# Fitting an antibody to a leucine-rich helix

A helix that displays leucines among acidic residues poses a chemical problem: a binder must cover the greasy side chains without burying nearby charges unpaired. Here that helix, with a neighbouring lysine-bearing stretch, belonged to a bacterial GIY-YIG nuclease family protein.

Target sequence: MTTEKRKQLKDAYRDRHPEMGVLFFRCTPTSETFLMSATDIPAKFNHLRFQLADGLCPNKRLQELWKEYGEAAFETGTVKTLKYDDPNADHTEDLELLLELCLLDDPSSQRLWK

Starting antibody Fv: VH: QVQLVQSGAEVKKPGSSVKVSCKASGGSFDVLALSWVRQAPGQGLEWMGWIIPLLGTKNYAQKFQGRVIITADESSNTAYMELNSLKSEDTAVYYCAKNRIAVDEGSRQIYALGMDIWGQGTMVTVSS VL: DIVLTQTPLSLPVSLGDQASISCRSSQSLLQSDGDTFLHWYLQKPGQSPKLLIYKVSNRHSGVPDRFSGSGSGTDFTLKISRVEAEDLGVYFCSQLYGFLIITFGAGTKLELK

The two are predicted to dock like this:
């Protein structure tokens, strides 16, 4: 791999624009909905599913529901995306506000991470 | 870096309606509140109402209840203010402005803080 | 609705003067959480208003430190330590109480003698 190609790959990774925003897990049988913000929603889903499969999810209620009803009983996805120009900027305040607004919009929802 | 650009000046007859647009650029439309404020010639500022586009939540000043409709189109990052049954007293510059907001989770309330970004204003003239 | 009364309505000054503008509300603006949502705006001739001070005493980004806000309850003050030509215009106080309704004072015109 050339020095120029390595720099191009580093720049591309730095400048990638993953879907950012608020994700959800919804247990269909109970209607319990868990929300959290993420700078990289697909990556966060992968991480959480790994934890749930291993019984290591920090959210005890979500872990219990996952064990009782199984993955097939859950709906997952994006509640709302956050549009952004610079993926390397600090989006913490905007993401927290977006999460708070999503929680207000669905009173039956709760924070996945407390 | 959010910027608000409003539609151009309008001349209207009494009894008609006007719809002013406000396009947001350079930031997220979803995490802001937008107020509409008007100013008659030589007069002070008069708040008309606000919307939080994500929630569709709206509040109108009592004076404008029943005559003003504030809406938002998230796909185009554009908010609208429609004022119906126009009178000569409605001649004014109409501003859109971005409110800073905060959420109190305990009370489940939204605070509309100061208006930190303002559009350029839209002159609406109501005359026979 | 909460009424905001500004005094004076017109304030003639010379450049370099200290200026003081009062805003009085018809009822206390102190929220139950201890916050007070009283803001100050400057509108220069032919321009949109600009935020100067939010929550009584906090300067908005880019606002010079010659501007200061103070007060509590029903009585609030905006001070300019040394007036510059760019400070001329109309100053408005504004409030939010209870999340629903925003109101403005009638304005104070800062102008040269």
């Amino acid at each position: 791999m050339t020095t120029e190609k390595r720099k191009q790959l580093k720049d591309a990774y730095r400048d990638r624009h993953p879907e950012m925003g608020v994700l959800f897990f919804r247990c269909t049988p109970t209607s319990e909905t868990f929300l959290m913000s993420a700078t990289d929603i697909p990556a966060k889903f992968n991480h959480l599913r790994f934890q749930l499969a291993d019984g290591l999810c920090p959210n005890k209620r979500l872990q219990e529901l996952w064990k009782e009803y199984g993955e097939a009983a859950f709906e997952t996805g994006t509640v709302k995306t956050l549009k952004y120009d610079d993926p390397n900027a600090d989006h913490t305040e905007d993401l927290e506000l977006l999460l708070e607004l999503c929680l207000l919009d669905d009173p039956s929802s709760q924070r996945l991470w407390k | 870096q959010v910027q608000l650009v409003q539609s151009g000046a309008e001349v209207k007859k009494p009894g008609s309606s006007v719809k002013v647009s406000c396009k947001a650029s350079g930031g997220s439309f979803d995490v802001l509140a937008l107020s509409w404020v008007r100013q008659a010639p030589g007069q002070g500022l008069e708040w008309m109402g606000w919307i939080i586009p994500l929630l569709g939540t709206k509040n109108y000043a009592q004076k404008f209840q029943g005559r003003v409709i504030i809406t938002a189109d998230e796909s185009s990052n554009t908010a609208y203010m429609e004022l119906n049954s126009l009178k000569s007293e409605d001649t004014a510059v109409y501003y859109c402005a971005k409110n800073r907001i905060a959420v109190d989770e305990g009370s489940r309330q939204i605070y509309a803080l100061g208006m930190d970004i303002w559009g350029q204003g839209t002159m609406v003239t109501v005359s026979s | 609705d909460i009424v905001l009364t500004q005094t004076p309505l017109s304030l003639p000054v010379s450049l370099g003067d200290q200026a003081s503008i009062s805003c009085r509300s018809s009822q206390s603006l102190l929220q139950s959480d201890g916050d007070t949502f009283l803001h100050w705006y400057l509108q220069k001739p032919g321009q949109s208003p600009k935020l100067l001070i939010y929550k009584v005493s906090n300067r908005h980004s880019g606002v010079p430190d010659r501007f200061s806000g103070s007060g509590s309850g029903t009585d609030f003050t905006l001070k300019i330590s040394r007036v510059e030509a760019e400070d001329l215009g109309v100053y408005f106080c504004s409030q939010l109480y209870g999340f629903l309704i925003i109101t403005f004072g009638a304005g104070t015109k800062l102008e040269l003698k």

All structures and binding effects below were computed, not measured. Numbering runs sequentially along each chain rather than by an antibody scheme. Antibody residues are labelled by chain, heavy or light, and each design was compared with the incumbent, the best design up to that point.

## The CDR-H3 loop

The first design had glutamate in place of heavy Ile101, which had packed against target Leu97. The model suggested that this left affinity far lower than before. No reliable pose emerged, probably because a carboxylate is costly to bury against leucine.

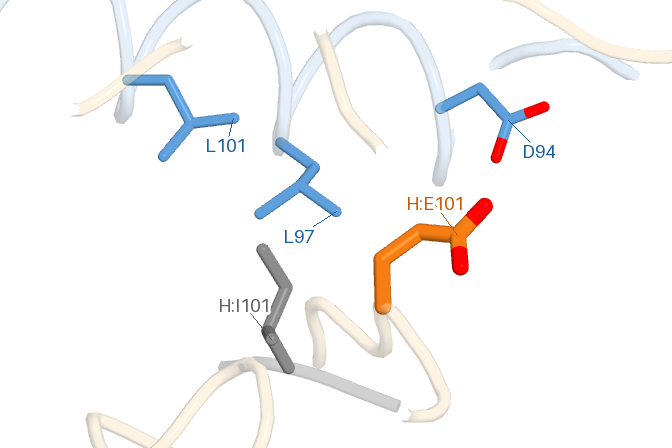
Glutamate in place of heavy Ile101, overlaid on the earlier pose near target Asp94, Leu97 and Leu101, with the old side chain gray, the new one orange and target residues blue. Each close-up shows one of several predicted models, with close polar atoms joined by dashes; a bond that most other predictions lack is treated as absent in the text.

Next came lysine in place of heavy Arg108, which had rested on target Leu104 and hydrogen-bonded to its backbone. With this edit, the predicted hold on the target was essentially unchanged. Lysine kept the packing without the hydrogen bond, suggesting that the bond added little.

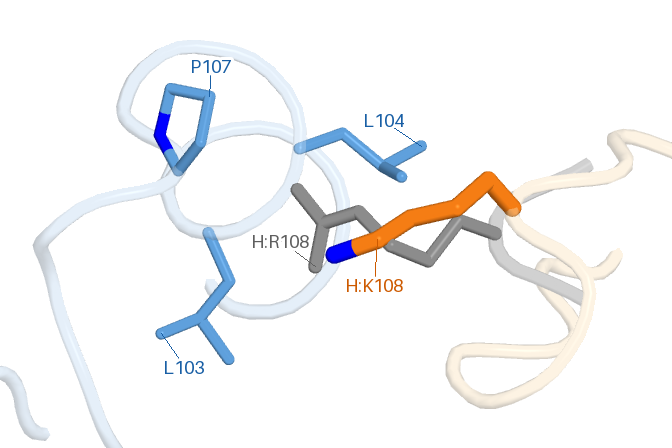
Lysine in place of heavy Arg108, beside target Leu103, Leu104 and Pro107.

Another design had glutamine in place of heavy Glu105, which had formed a salt bridge with target Arg111 while lying near target Glu96 and Glu100. If this edit was introduced, binding was expected to stay about the same. Glutamine hydrogen-bonded to target Glu100 and its backbone. Those bonds and the relief from repulsion may have offset the lost bridge.

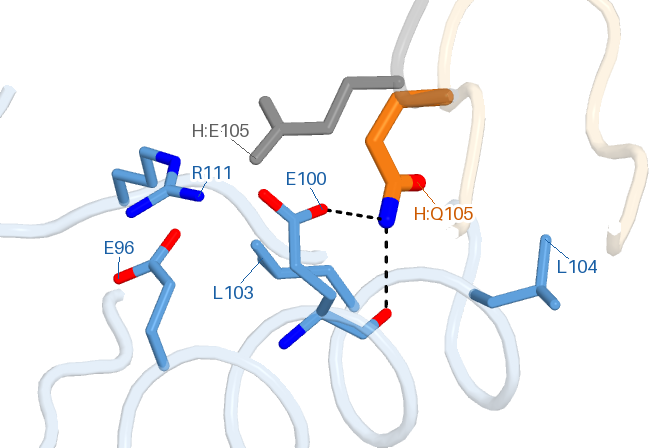
Glutamine in place of heavy Glu105, among target Glu96, Glu100 and Arg111.

## Across the helix face and its margins

One design combined phenylalanine in place of heavy Val31 with tyrosine in place of heavy Val103. The former valine had nestled among target Leu82, Asp94, Leu97 and Leu98, the latter against target Glu100 and Leu104. The model put affinity far below the incumbent's, and the pose was uncertain. Either ring might have been too bulky.

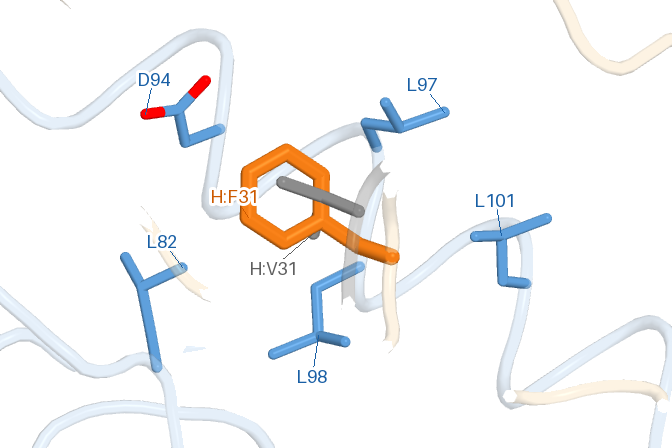
Phenylalanine in place of heavy Val31, among target Leu82, Asp94, Leu97 and Leu98.

Valine in place of heavy Ile101 shortened the side chain lying on target Leu97. The computed hold barely moved. Valine still reached that leucine, so a smaller branched hydrocarbon apparently sufficed.

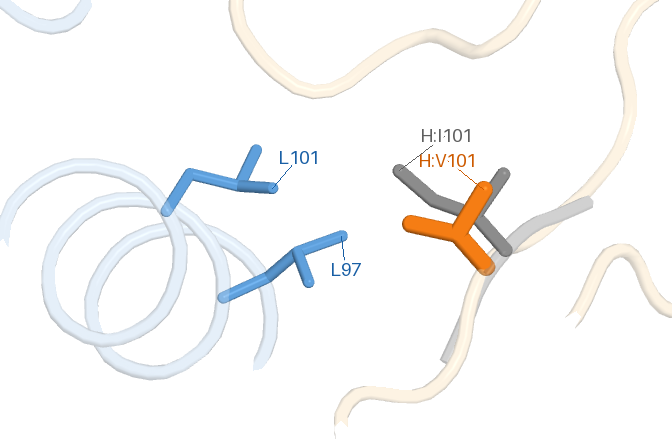
Valine in place of heavy Ile101, near target Leu97 and Leu101.

Tyrosine in place of heavy Leu54, which had touched target Lys80 and Leu101, came with lysine in place of heavy Val103, the neighbour of target Glu100 and Leu104. With both introduced, binding was predicted to weaken greatly, and the model found no dependable arrangement. Added bulk or a charge against leucine could have been responsible.

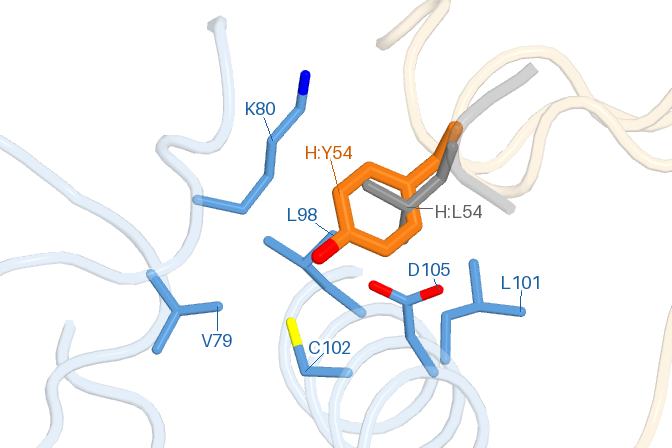
Tyrosine in place of heavy Leu54, near target Lys80, Leu101 and Asp105.

The next design had arginine in place of heavy Val31, within the cluster around target Leu97 and Leu98, and glutamate in place of heavy Leu55, which had covered target Leu101 and Asp105. The model indicated much lower affinity and could not place the antibody with confidence. Both edits brought charge to greasy surface, and the glutamate may also have repelled target Asp105.

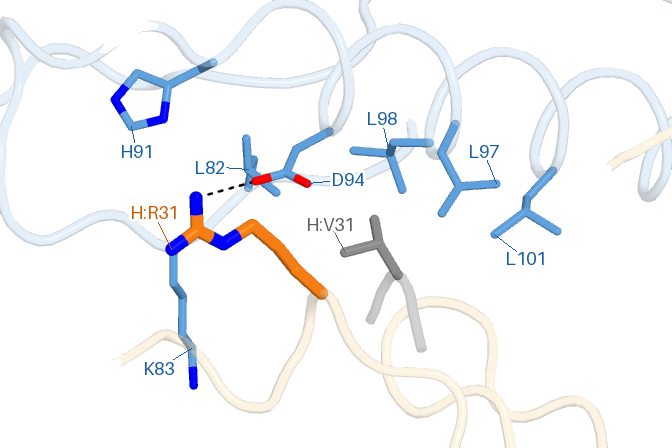
Arginine in place of heavy Val31, near target Leu82, Asp94, Leu97 and Leu98.

Aspartate in place of heavy Ser28, which had leaned on target Leu82, was paired with valine in place of heavy Ile101, over target Leu97. The predicted hold loosened sharply, leaving no trustworthy pose. Since the valine alone had been tolerated, suspicion fell on the aspartate, perhaps for setting a charge against leucine.

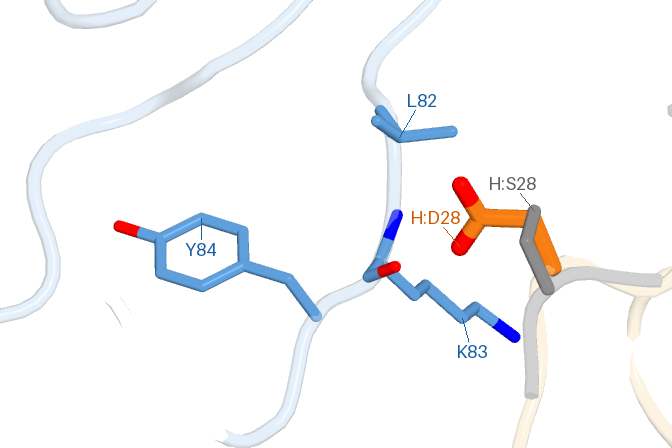
Aspartate in place of heavy Ser28, overlaid on the earlier pose beside target Leu82, Lys83 and Tyr84.

Threonine in place of heavy Glu105 removed the charge that sat among target Glu96, Glu100 and Arg111. With it introduced, binding was expected to remain much as it was. Threonine packed against target Glu100 and Leu103, again suggesting that the salt bridge was dispensable. The starting antibody remained the incumbent.

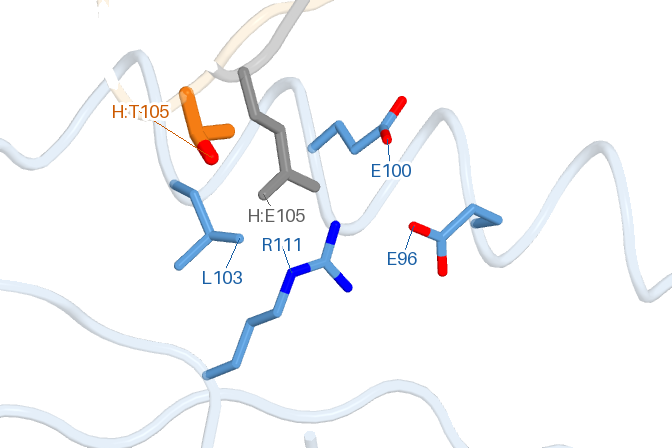
Threonine in place of heavy Glu105, near target Glu96, Glu100, Leu103 and Arg111.

## CDR-H1 and CDR-H2

Isoleucine in place of heavy Val31 added one carbon amid target Leu82, Asp94, Leu97 and Leu98. The model suggested that affinity was far higher than before, and this design became the incumbent. Isoleucine kept the same partners, while heavy Leu55 now also reached target Leu104. The extra carbon plausibly filled spare room while preserving valine's branching next to the backbone.

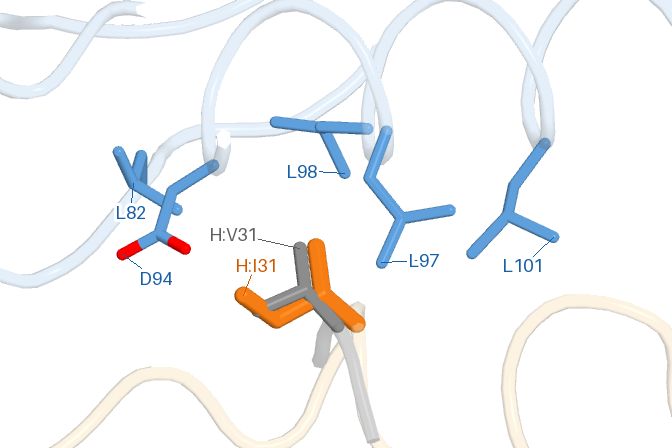
Isoleucine in place of heavy Val31, among target Leu82, Asp94, Leu97 and Leu98.

On that background came threonine in place of heavy Ser28, at target Leu82, and leucine in place of heavy Ile101, at target Leu97. With this pair, the modelled hold loosened greatly. Yet both positions kept their packing, the threonine hydrogen-bonded to the backbone of target Lys83, and heavy Ile31 reached target Leu101. The contacts did not explain the loss.

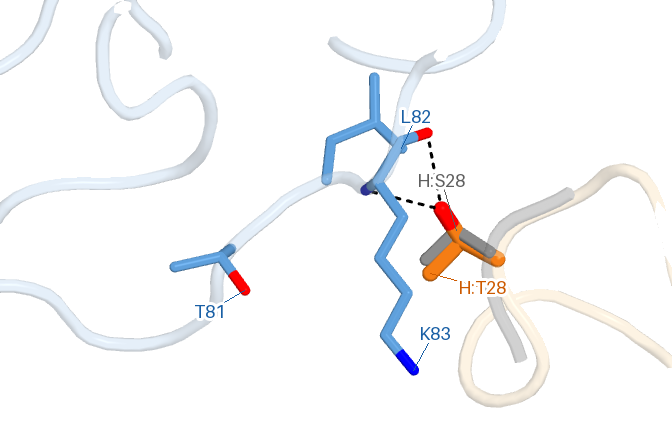
Threonine in place of heavy Ser28, beside target Thr81, Leu82 and Lys83.

Another design had glutamate in place of heavy Gly27, which had no steady target contact, and leucine in place of heavy Ile52, which had only grazed target Leu101. If both were introduced, binding was predicted to be much weaker, with the pose unresolved. Such sparse contacts offered no explanation, though either edit might have reshaped its loop.

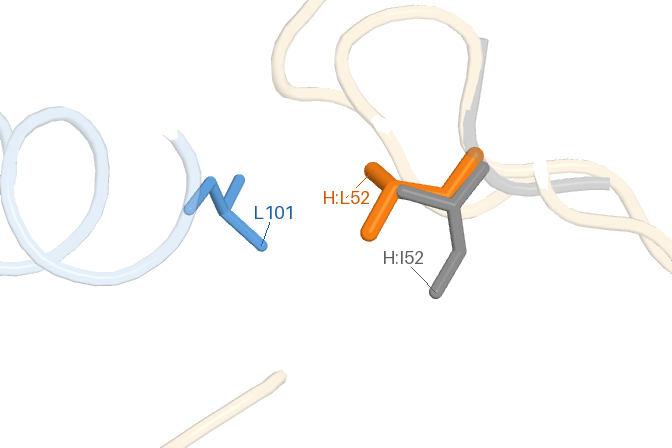
Leucine in place of heavy Ile52, overlaid on the earlier pose near target Leu101.

Aspartate in place of heavy Ser28, beside target Leu82, was then combined with phenylalanine in place of heavy Ile31, amid target Leu82, Asp94, Leu97 and Leu98. The model placed affinity far lower and settled on no convincing pose. Charge or crowding were both plausible causes, as each residue had already appeared in a poorly ranked pair.

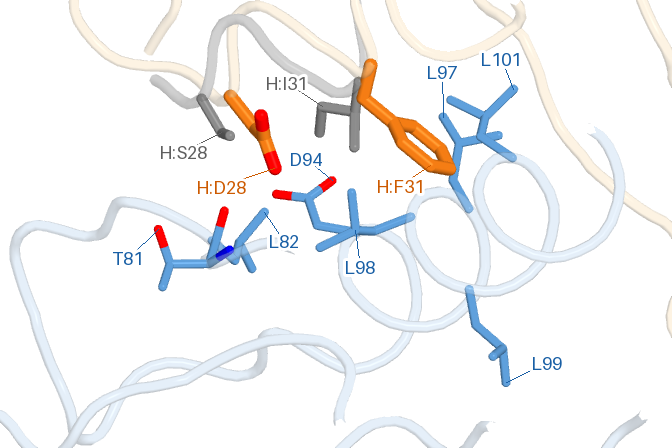
Phenylalanine in place of heavy Ile31 and aspartate in place of heavy Ser28, overlaid on the earlier pose near target Leu82, Asp94, Leu97 and Leu98.

## The rim of the site

Alanine in place of heavy Asp30, which had packed against target Lys80 and formed a salt bridge with it, accompanied valine in place of heavy Ile110, which had rested on target Leu104. With these edits, the predicted hold tightened, and the design became the incumbent. Alanine still touched the lysine, while valine only brushed the leucine. Heavy Ser28 gained contact with target Lys83, and heavy Ile101 with target Leu101. Trimming the rim may have let the antibody settle better, but neither edit could be credited alone.

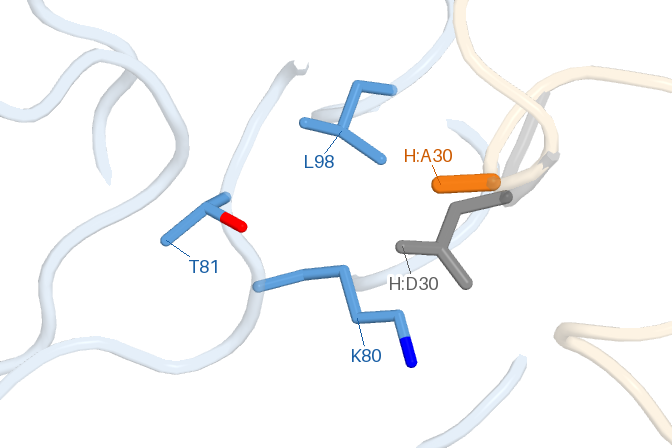
Alanine in place of heavy Asp30, near target Lys80, Thr81 and Leu98.

Threonine in place of heavy Glu105, the residue bridging to target Arg111 near target Glu96 and Glu100, was revisited on this incumbent. With it introduced, binding was expected to stay about level, and the edit was not kept. Threonine again lay against target Glu100 and Leu103, while contact with target Leu101 passed from heavy Ile101 to heavy Val103, apparently an even exchange.

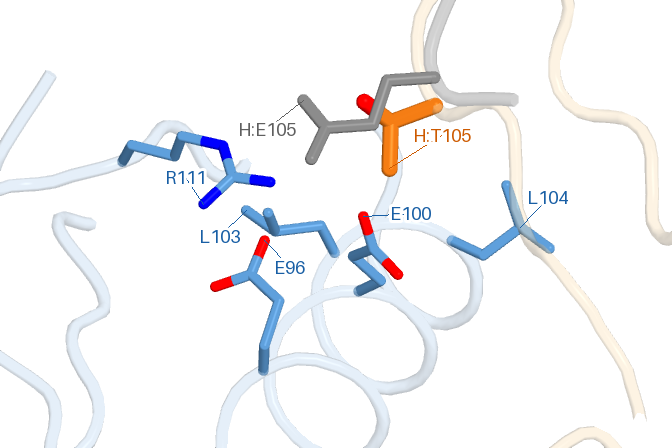
Threonine in place of heavy Glu105, near target Glu100, Leu103 and Arg111.

## What the target wants

The best design carried heavy Ala30, Ile31 and Val110. It was predicted to bind far better than the starting antibody, with a confidently modelled interface.

Final sequence: VH: QVQLVQSGAEVKKPGSSVKVSCKASGGSFAILALSWVRQAPGQGLEWMGWIIPLLGTKNYAQKFQGRVIITADESSNTAYMELNSLKSEDTAVYYCAKNRIAVDEGSRQVYALGMDIWGQGTMVTVSS VL: DIVLTQTPLSLPVSLGDQASISCRSSQSLLQSDGDTFLHWYLQKPGQSPKLLIYKVSNRHSGVPDRFSGSGSGTDFTLKISRVEAEDLGVYFCSQLYGFLIITFGAGTKLELK

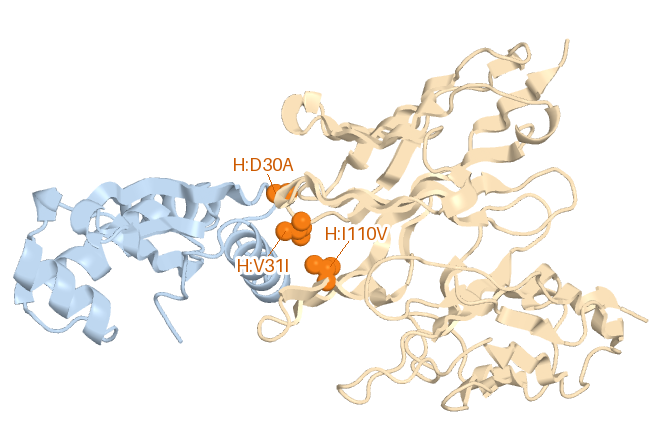
The final complex, with the target pale blue, the antibody pale orange and side chains that differ from the start shown as orange spheres.

The predictions favored modest aliphatic side chains over the target's leucines, all supplied by the heavy chain. The clearest preference was isoleucine at heavy position 31, against target Leu82, Leu97 and Leu98. Heavy Leu54 and Leu55 covered target Leu101, heavy Val103 met target Leu104, and heavy position 101 accepted isoleucine or valine over target Leu97.

At the rim, the predictions favored keeping heavy Ser28 and pairing the smaller heavy Ala30 and Val110, with heavy Glu74 still bridging to target Lys80. Heavy position 105 tolerated glutamate, glutamine or threonine, and heavy position 108 arginine or lysine.

They disfavored glutamate at heavy position 101 and probably aspartate at heavy position 28. Aromatic or charged residues elsewhere on the leucine face also looked unfavorable, although those were tested only in pairs.